A leucine on a loop of molybdenum cofactor guanylyltransferase, from Pseudomonadota, is the landmark of this site: side chains from two helices of an 83-residue minibinder gather around it. All structures and binding effects described here are computed, and none has been checked by experiment.

Target sequence: MTESHPTTERVGGMLLAGGQSRRFGAEKAVARFGETLMMDAVAERFARFADFAISARPGSAAATRATRLHATILNDDPSLPSGPLAGVLEGLKWAHARNLDFLATAPCDAPLLPTDVFERLLDAIGLAPAAFAVTSVGDHPLCAVWQVALQTPLEHSLRGGVHPSVRSFLAEQHAERVWFDDARAFANANTADALLALERPA

Starting binder: MTLAERFYEYLAARLGGRDVSVFTGEQFVALVEEFLRQEGVPLEDQITALFQIYHVLKERGIDLSADHIFAYRELRLRVRRAH

Co-folded model of the target and the binder:
């Protein structure tokens, strides 16, 4: 009997495309990255997961693209404080409804993520509530794997009326910090110039 | 003492200096369930408690086997589904 990576069968992926960037002047998720869109480059990291969602605002270009990527579109609960953890909560609820054990997340503006990023995070998480990427330039808390059971404490925290920073929430929960050697792989493209710089070889 | 630190003391008393491997995963989880019941931990707080218990055990050098890890994950799933 061959056990073919049972953790991937119980993992849902969610690309975070709900944020706006004033510096781009347009929706960065659909900015070009080489011959593809930036969000398409990030979406490739989720290809191994049968369950895939995109957190996006209704009517956004990312939401339109989600259909072409065969992704479920998730919208934040408007009754909760605004911020990236509201998107994570919707992903955890979605994963729970699909009887999954883990949610894997990445922001749409990190097009160079290592191909094994989620394998590394899944290997490290154990029983911890989450595992997230760390490099020499700092923490990358939205490049993470989350236990679906974390839905309950996260929802409780957001109902307290204050949206904590993602880093603060993960620290309070004692999430695993997982070291990656290549900081450039986690670079965010927050401007058109930053995006062009990432298209060139290091 | 935090709830999770009290669980560590509860477990240590039952280990009597022996390694956690004297319990199967199912026996270990039964101790966790009994402790949560004795402490009166409401269902809504049990997921947080289970994460904090794991953190304290890891911090205190309790090295859970694959059998313990599997059983503990199954416990968290059962609590999640009941909530």
């Amino acid at each position: 009997m061959t056990e073919s990576h049972p953790t991937t069968e119980r993992v849902g992926g969610m690309l975070l495309a709900g944020g706006q960037s004033r510096r781009f002047g347009a929706e960065k998720a659909v900015a070009r990255f080489g011959e593809t869109l930036m969000m398409d480059a990030v979406a490739e990291r989720f290809a191994r997961f049968a369950d895939f969602a995109i957190s996006a605002r209704p009517g956004s270009a990312a939401a339109t693209r989600a259909t072409r990527l065969h992704a479920t579109i998730l919208n934040d609960d408007p009754s909760l404080p605004s911020g990236p953890l509201a998107g994570v909560l919707e992903g955890l609820k979605w994963a729970h409804a699909r009887n999954l054990d883990f949610l894997a997340t990445a922001p749409c503006d990190a097009p160079l993520l290592p191909t094994d990023v989620f394998e590394r995070l899944l290997d490290a998480i154990g029983l911890a509530p989450a595992a997230f990427a760390v490099t020499s330039v700092g923490d990358h808390p939205l490049c993470a794997v989350w236990q679906v059971a974390l839905q309950t404490p996260l929802e409780h925290s957001l109902r307290g009326g204050v949206h904590p920073s993602v880093r603060s929430f993960l620290a309070e929960q004692h999430a695993e910090r997982v070291w990656f050697d290549d900081a450039r792989a986690f670079a965010n493209a927050n401007t058109a110039d930053a995006l062009l710089a990432l298209e060139r070889p290091a | 003492m935090t709830l999770a630190e009290r669980f560590y003391e509860y477990l240590a008393a039952r280990l009597g200096g022996r390694d956690v491997s004297v319990f199967t995963g199912e026996q270990f989880v039964a101790l966790v369930e009994e402790f949560l019941r004795q402490e009166g931990v409401p269902l809504e707080d049990q997921i947080t408690a289970l994460f904090q218990i794991y953190h304290v055990l890891k911090e205190r050098g309790i090295d859970l086997s694959a059998d313990h890890i599997f059983a503990y994950r199954e416990l968290r799933l059962r609590v999640r589904r009941a909530h």

That leucine is target L127, and the binder meets it and the neighboring surface with helices 3 and 4. Every change is made in the binder, on the running best, which at first is the starting design.

## Variant 1: H55Y

Binder H55, on helix 3, rests against target H174. Tyrosine here is predicted to be neutral and is not kept. It makes the same contact, suggesting that either ring serves, although binder R80 loses its hydrogen bond to target H96.

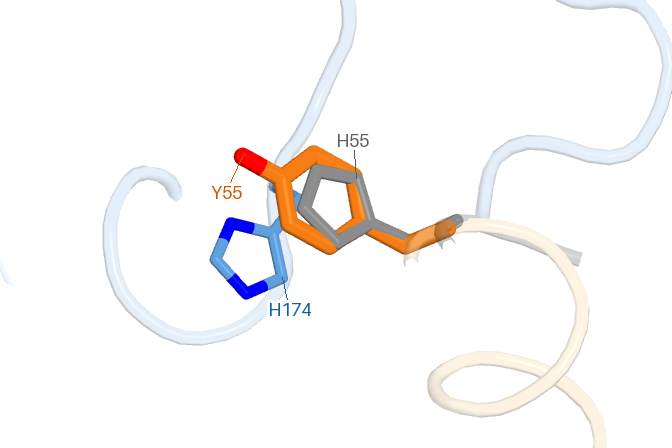
H55Y beside target H174, with the old side chain gray, the new one orange and the target blue. In every panel, a dashed line is a polar contact in that particular model; some don't hold up in repeat predictions, and the text doesn't count them.

## Variant 2: F51K

Binder F51, also on helix 3, nestles among target A128, P129, Q147, A149 and L150. Lysine is predicted to be strongly deleterious. No reliable binding arrangement emerges, probably because this largely nonpolar patch cannot compensate a buried charge.

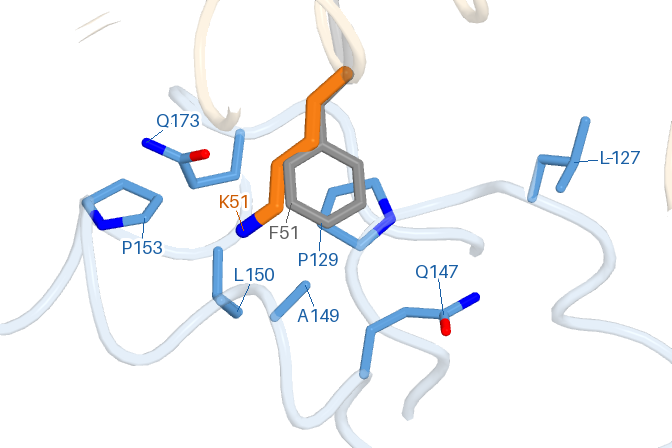
F51K laid onto the earlier design's pose, near target P129, Q147, A149 and L150.

## Variant 3: F51W

Tryptophan now replaces the phenyl ring lying between target P129 and L150. The predicted effect is strongly deleterious. The binder cannot be placed with confidence, and the likely difficulty is fitting a larger double ring.

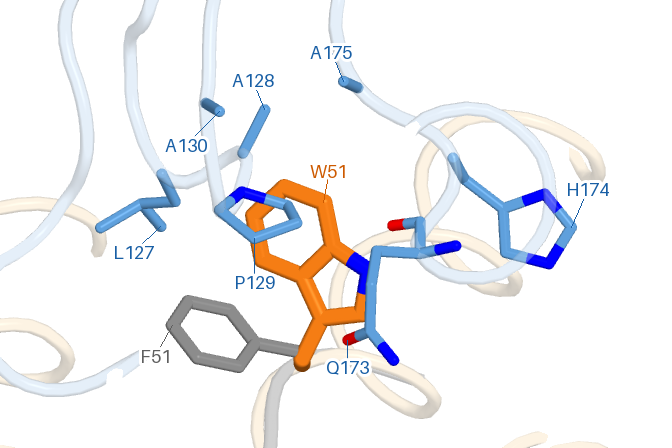
F51W overlaid on the earlier design's pose, with target L127, A128, P129 and H174.

## Variant 4: F70R

Binder F70, on helix 4, has no consistent contact with the target. Arginine is predicted to be beneficial, and F70R enters the running best. The new side chain finds no steady partner either, so contacts do not explain the gain.

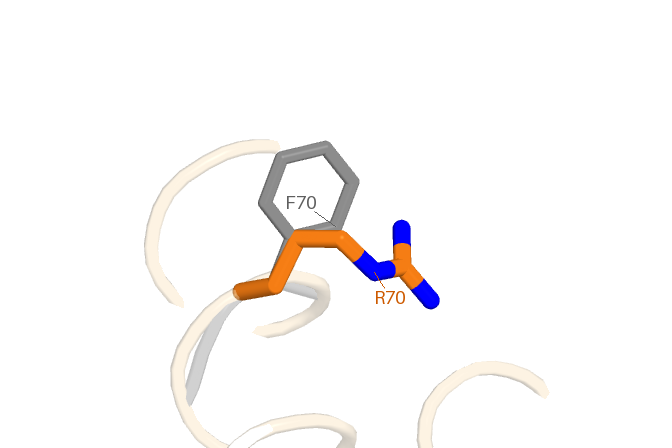
F70R, with no target residue near enough to draw.

## Variant 5: R81M

Binder R81, late in helix 4, holds its positive charge close to target R10. Methionine is predicted to be beneficial and is carried forward. It only grazes target H96, while binder R76 gains a hydrogen bond to target Q147. Relief of charge repulsion is the simplest reading.

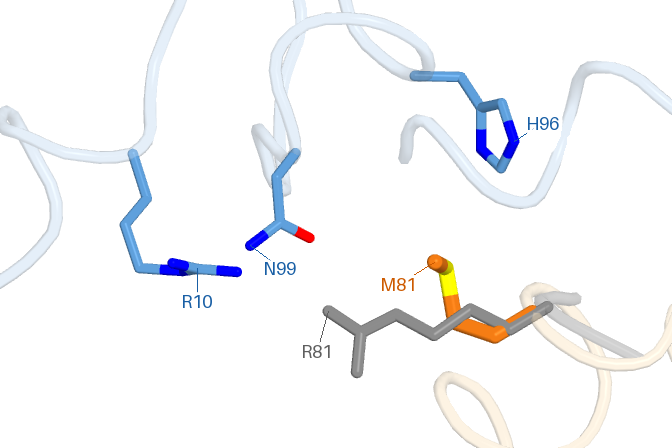
R81M with target R10, H96 and N99.

## Variant 6: F51Y

This change adds a hydroxyl to the ring seated against target P129, A149 and L150. It is predicted to be strongly deleterious. There is no trustworthy complex to inspect, but the hydroxyl may lack room or a hydrogen-bond partner.

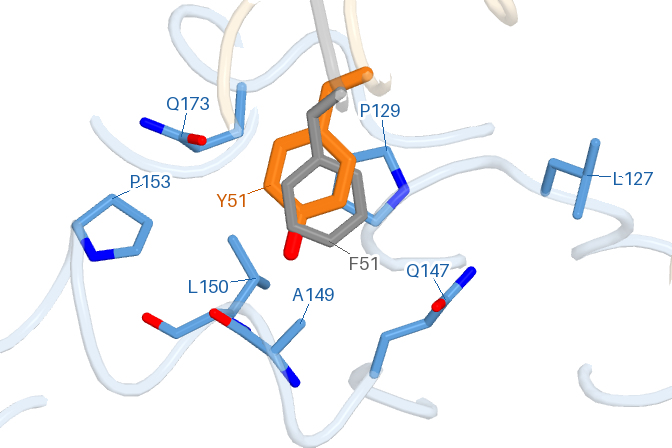
F51Y among target P129, Q147, A149 and L150.

## Variant 7: E44T/F51M

On helix 3, binder E44 brushes target T152 and H156, while F51 occupies its nonpolar patch. Together the changes are predicted to be strongly deleterious. The binder's placement becomes uncertain. Losing the flat phenyl ring is the likelier cause, given the other F51 variants, though E44T is not tested alone.

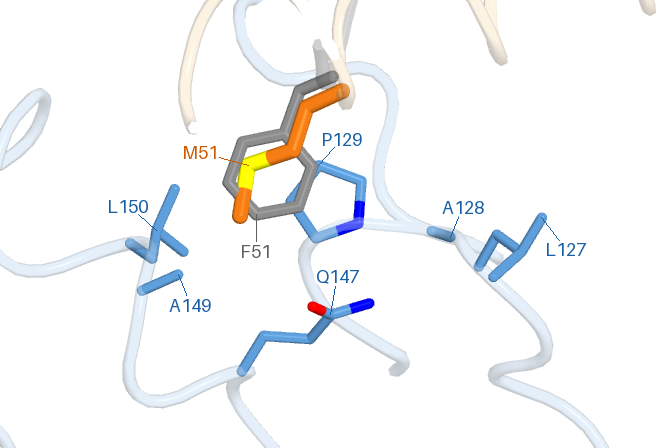
F51M with target A128, P129, Q147, A149 and L150.

## Variant 8: H55Q/R80N

In the running best, binder H55 touches and hydrogen-bonds to target H174. Binder R80, on helix 4, lies along target V148 and A149 and bonds to the L100 backbone. The pair is predicted to be strongly deleterious.

Binder Q55 keeps the contact without the bond. N80 still touches target A149 but bonds to H96 and T152 instead, and several contacts shift elsewhere. Asparagine seems too short to stand in for arginine, but either change could contribute.

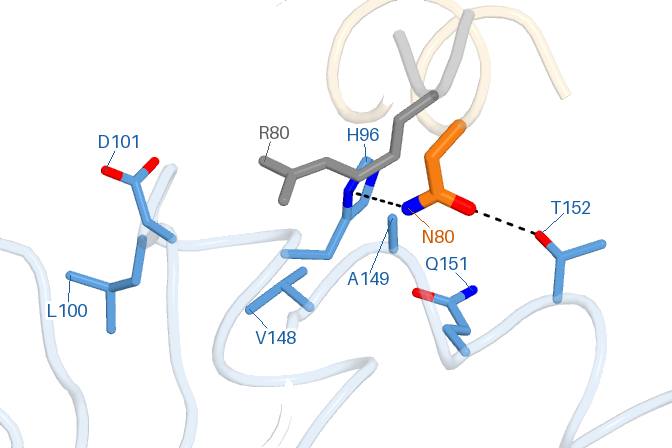
R80N with target H96, L100, V148, A149 and T152.

## Variant 9: Y54R

Binder Y54, on helix 3, covers target L127 and A128. Arginine in its place is predicted to be strongly deleterious. It retains only the L127 contact, and a charged group is probably a poor neighbor for that leucine.

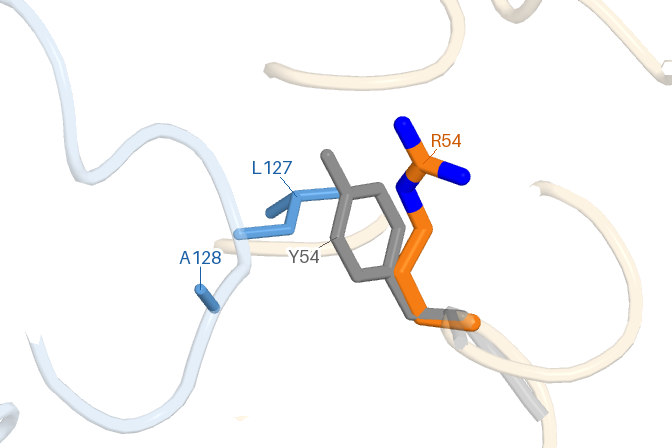
Y54R beside target L127 and A128.

## Variant 10: K58R

Binder K58, further along helix 3, forms a salt bridge with target E176. The swap is predicted to be neutral, so lysine stays. Arginine makes the same bridge, suggesting that charge matters more than shape here.

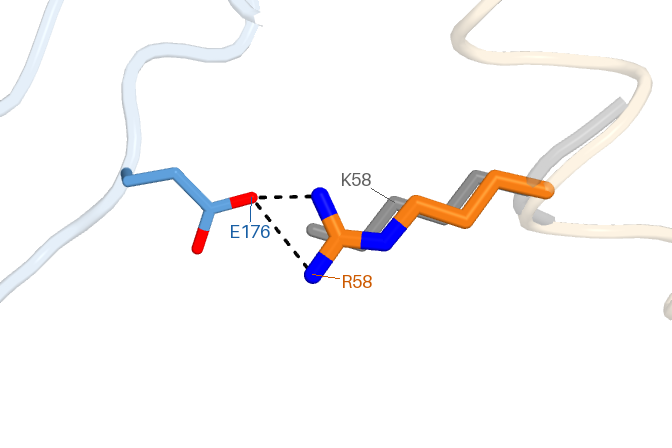
K58R opposite target E176.

## Variant 11: R76L/L77R

On helix 4, binder R76 hydrogen-bonds to target Q147 and the L127 backbone and leans on A149; binder L77 has no steady partner. This pair is predicted to be beneficial, and both changes are kept.

Binder L76 only skims the same three residues, and binder R73 leaves target L127. R77 forms a salt bridge with target D101, though it also approaches the like-charged target R10. The bridge may help, or leucine may cost less to withdraw from water; the two effects cannot be separated.

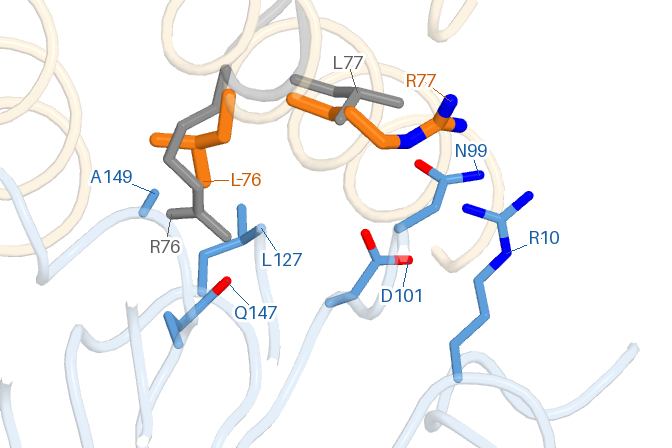
R76L/L77R with target R10, D101, L127, Q147 and A149.

## Variant 12: L64W/A66T

Binder L64, in a loop, just reaches target L127, and binder A66, on helix 4, sits against target S4. The predicted result is neutral, and neither change is retained. W64 meets the leucine more fully, while T66 only brushes target T2, E3 and S4. A gain and a loss may cancel, or neither may matter much.

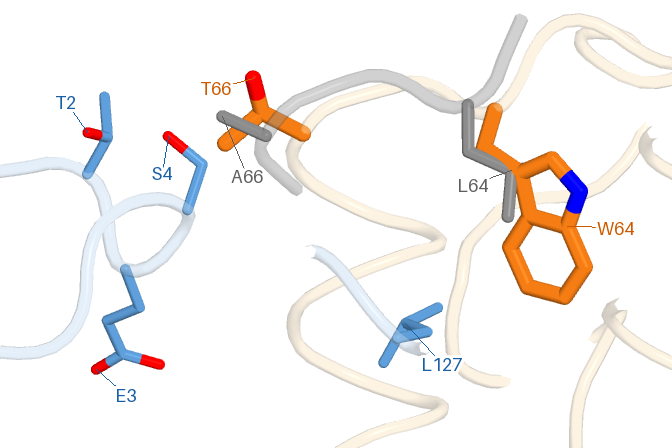
L64W/A66T with target T2, E3, S4 and L127.

## Variant 13: Y54V/H83Q

Binder Y54 lies over target L127 and A128, and the binder's last residue, H83, lightly touches target T152. The combination is predicted to be beneficial and becomes the running best.

V54 keeps the leucine contact, and Q83 remains marginal. Binder R73 gains a hydrogen bond to the target S4 backbone, while binder F51 loses target A128. Since valine and arginine at position 54 both give up A128, the Y54R penalty more plausibly reflects charge. Neither change here can be credited alone.

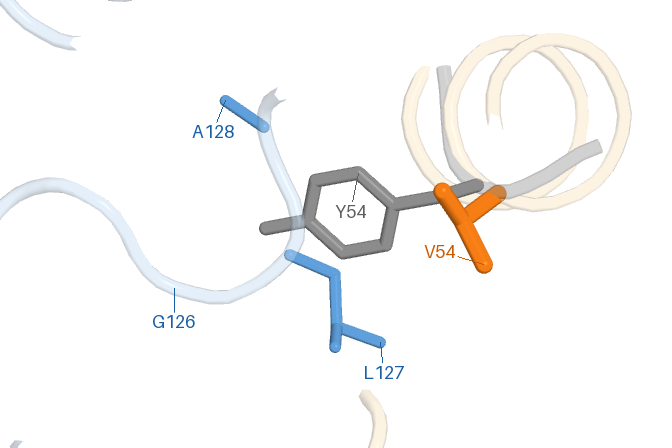
Y54V with target G126, L127 and A128.

## Variant 14: M81S

By now binder M81 rests on target H96 and N99. Serine is predicted to be neutral, and methionine remains. S81 scarcely reaches H96, and binder I69 loses target S4. Methionine's packing thus appears dispensable, consistent with R81M acting by removing a charge.

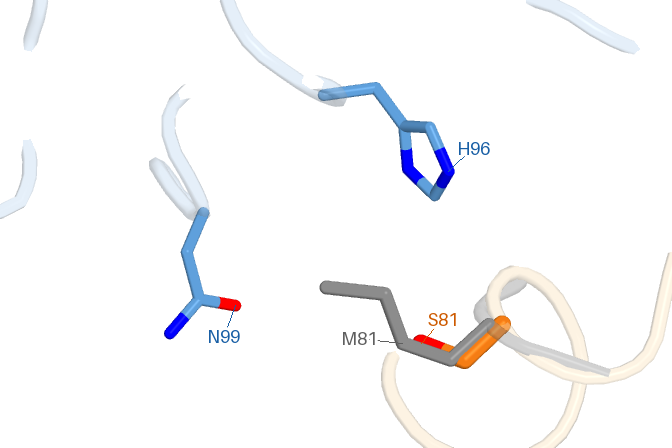
M81S beside target H96 and N99.

## Variant 15: R73T/R80I

Binder R73, on helix 4, bonds to the backbone of target S4 and G126 and lies against F102. Binder R80 engages target H96, L100, V148 and A149, and now forms a salt bridge with D101. Replacing both is predicted to be deleterious.

T73 merely grazes target L127, and I80 sits against target H96 and Q151. Binder I47 and Q83 pick up contacts with target T152, apparently too little to offset the polar interactions lost with the two arginines.

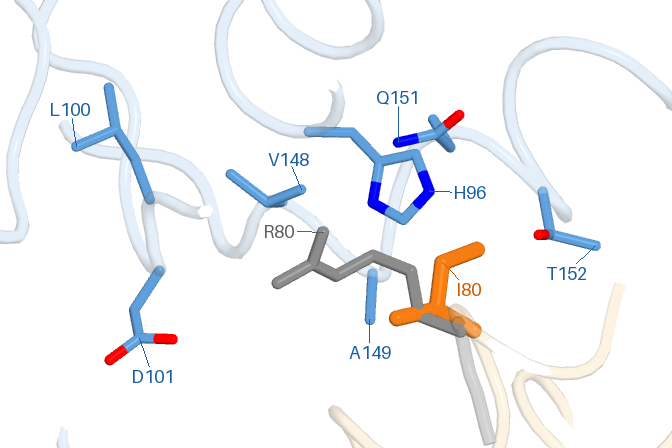
R80I with target H96, L100, D101, V148 and Q151.

## Variant 16: K58H/I69N

Binder K58 pairs with target E176, while binder I69, on helix 4, contacts target S4 and L127. These changes are predicted to be deleterious. H58 has no consistent partner, and N69 keeps only the leucine. The broken salt bridge, a polar amide against a nonpolar side chain, or both could be responsible.

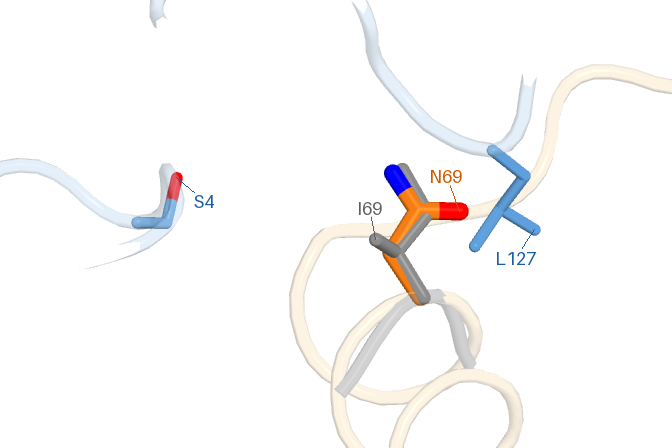
I69N with target S4 and L127.

## The overall best

The best design is variant 13, carrying Y54V/F70R/R76L/L77R/R81M/H83Q. Relative to the start, this set is predicted to be strongly beneficial, and its interface is modeled with confidence.

Final binder: MTLAERFYEYLAARLGGRDVSVFTGEQFVALVEEFLRQEGVPLEDQITALFQIVHVLKERGIDLSADHIRAYRELLRRVRMAQ

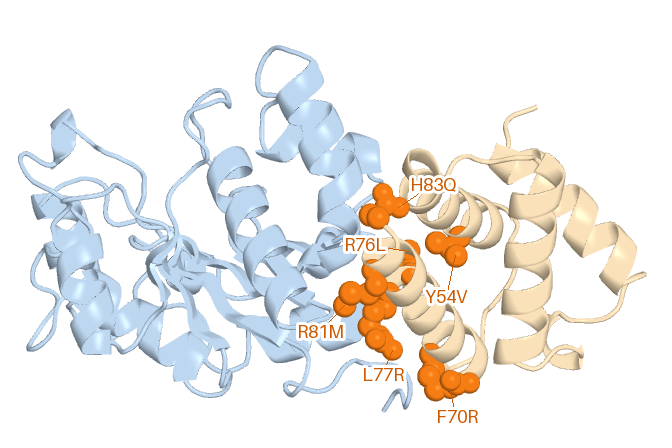
The final complex, with the target pale blue, the binder pale orange and side chains that differ from the start as orange spheres.

The predictions favor phenylalanine at binder position 51, seated against target P129, Q147, A149 and L150, with binder I47 alongside on target A149 and P153. Around target L127 they favor largely nonpolar side chains, supplied by binder V54, I69 and Y72. Binder position 55 accepts histidine or tyrosine against target H174.

Beyond this core, the models prefer long, positive binder side chains: lysine or arginine at 58 for target E176, R73 for the target backbone at S4 and G126, and R80 for target H96, L100 and D101. Support for R73 and R80 comes only from paired changes, as does that for L76 and R77. Binder R70 is favored without an evident contact.

What the predictions argue against is replacing binder F51, even with another aromatic, putting arginine at 54 beside the target's leucine or at 81 beside target R10, and shortening the side chains that reach the target's acidic groups and backbone.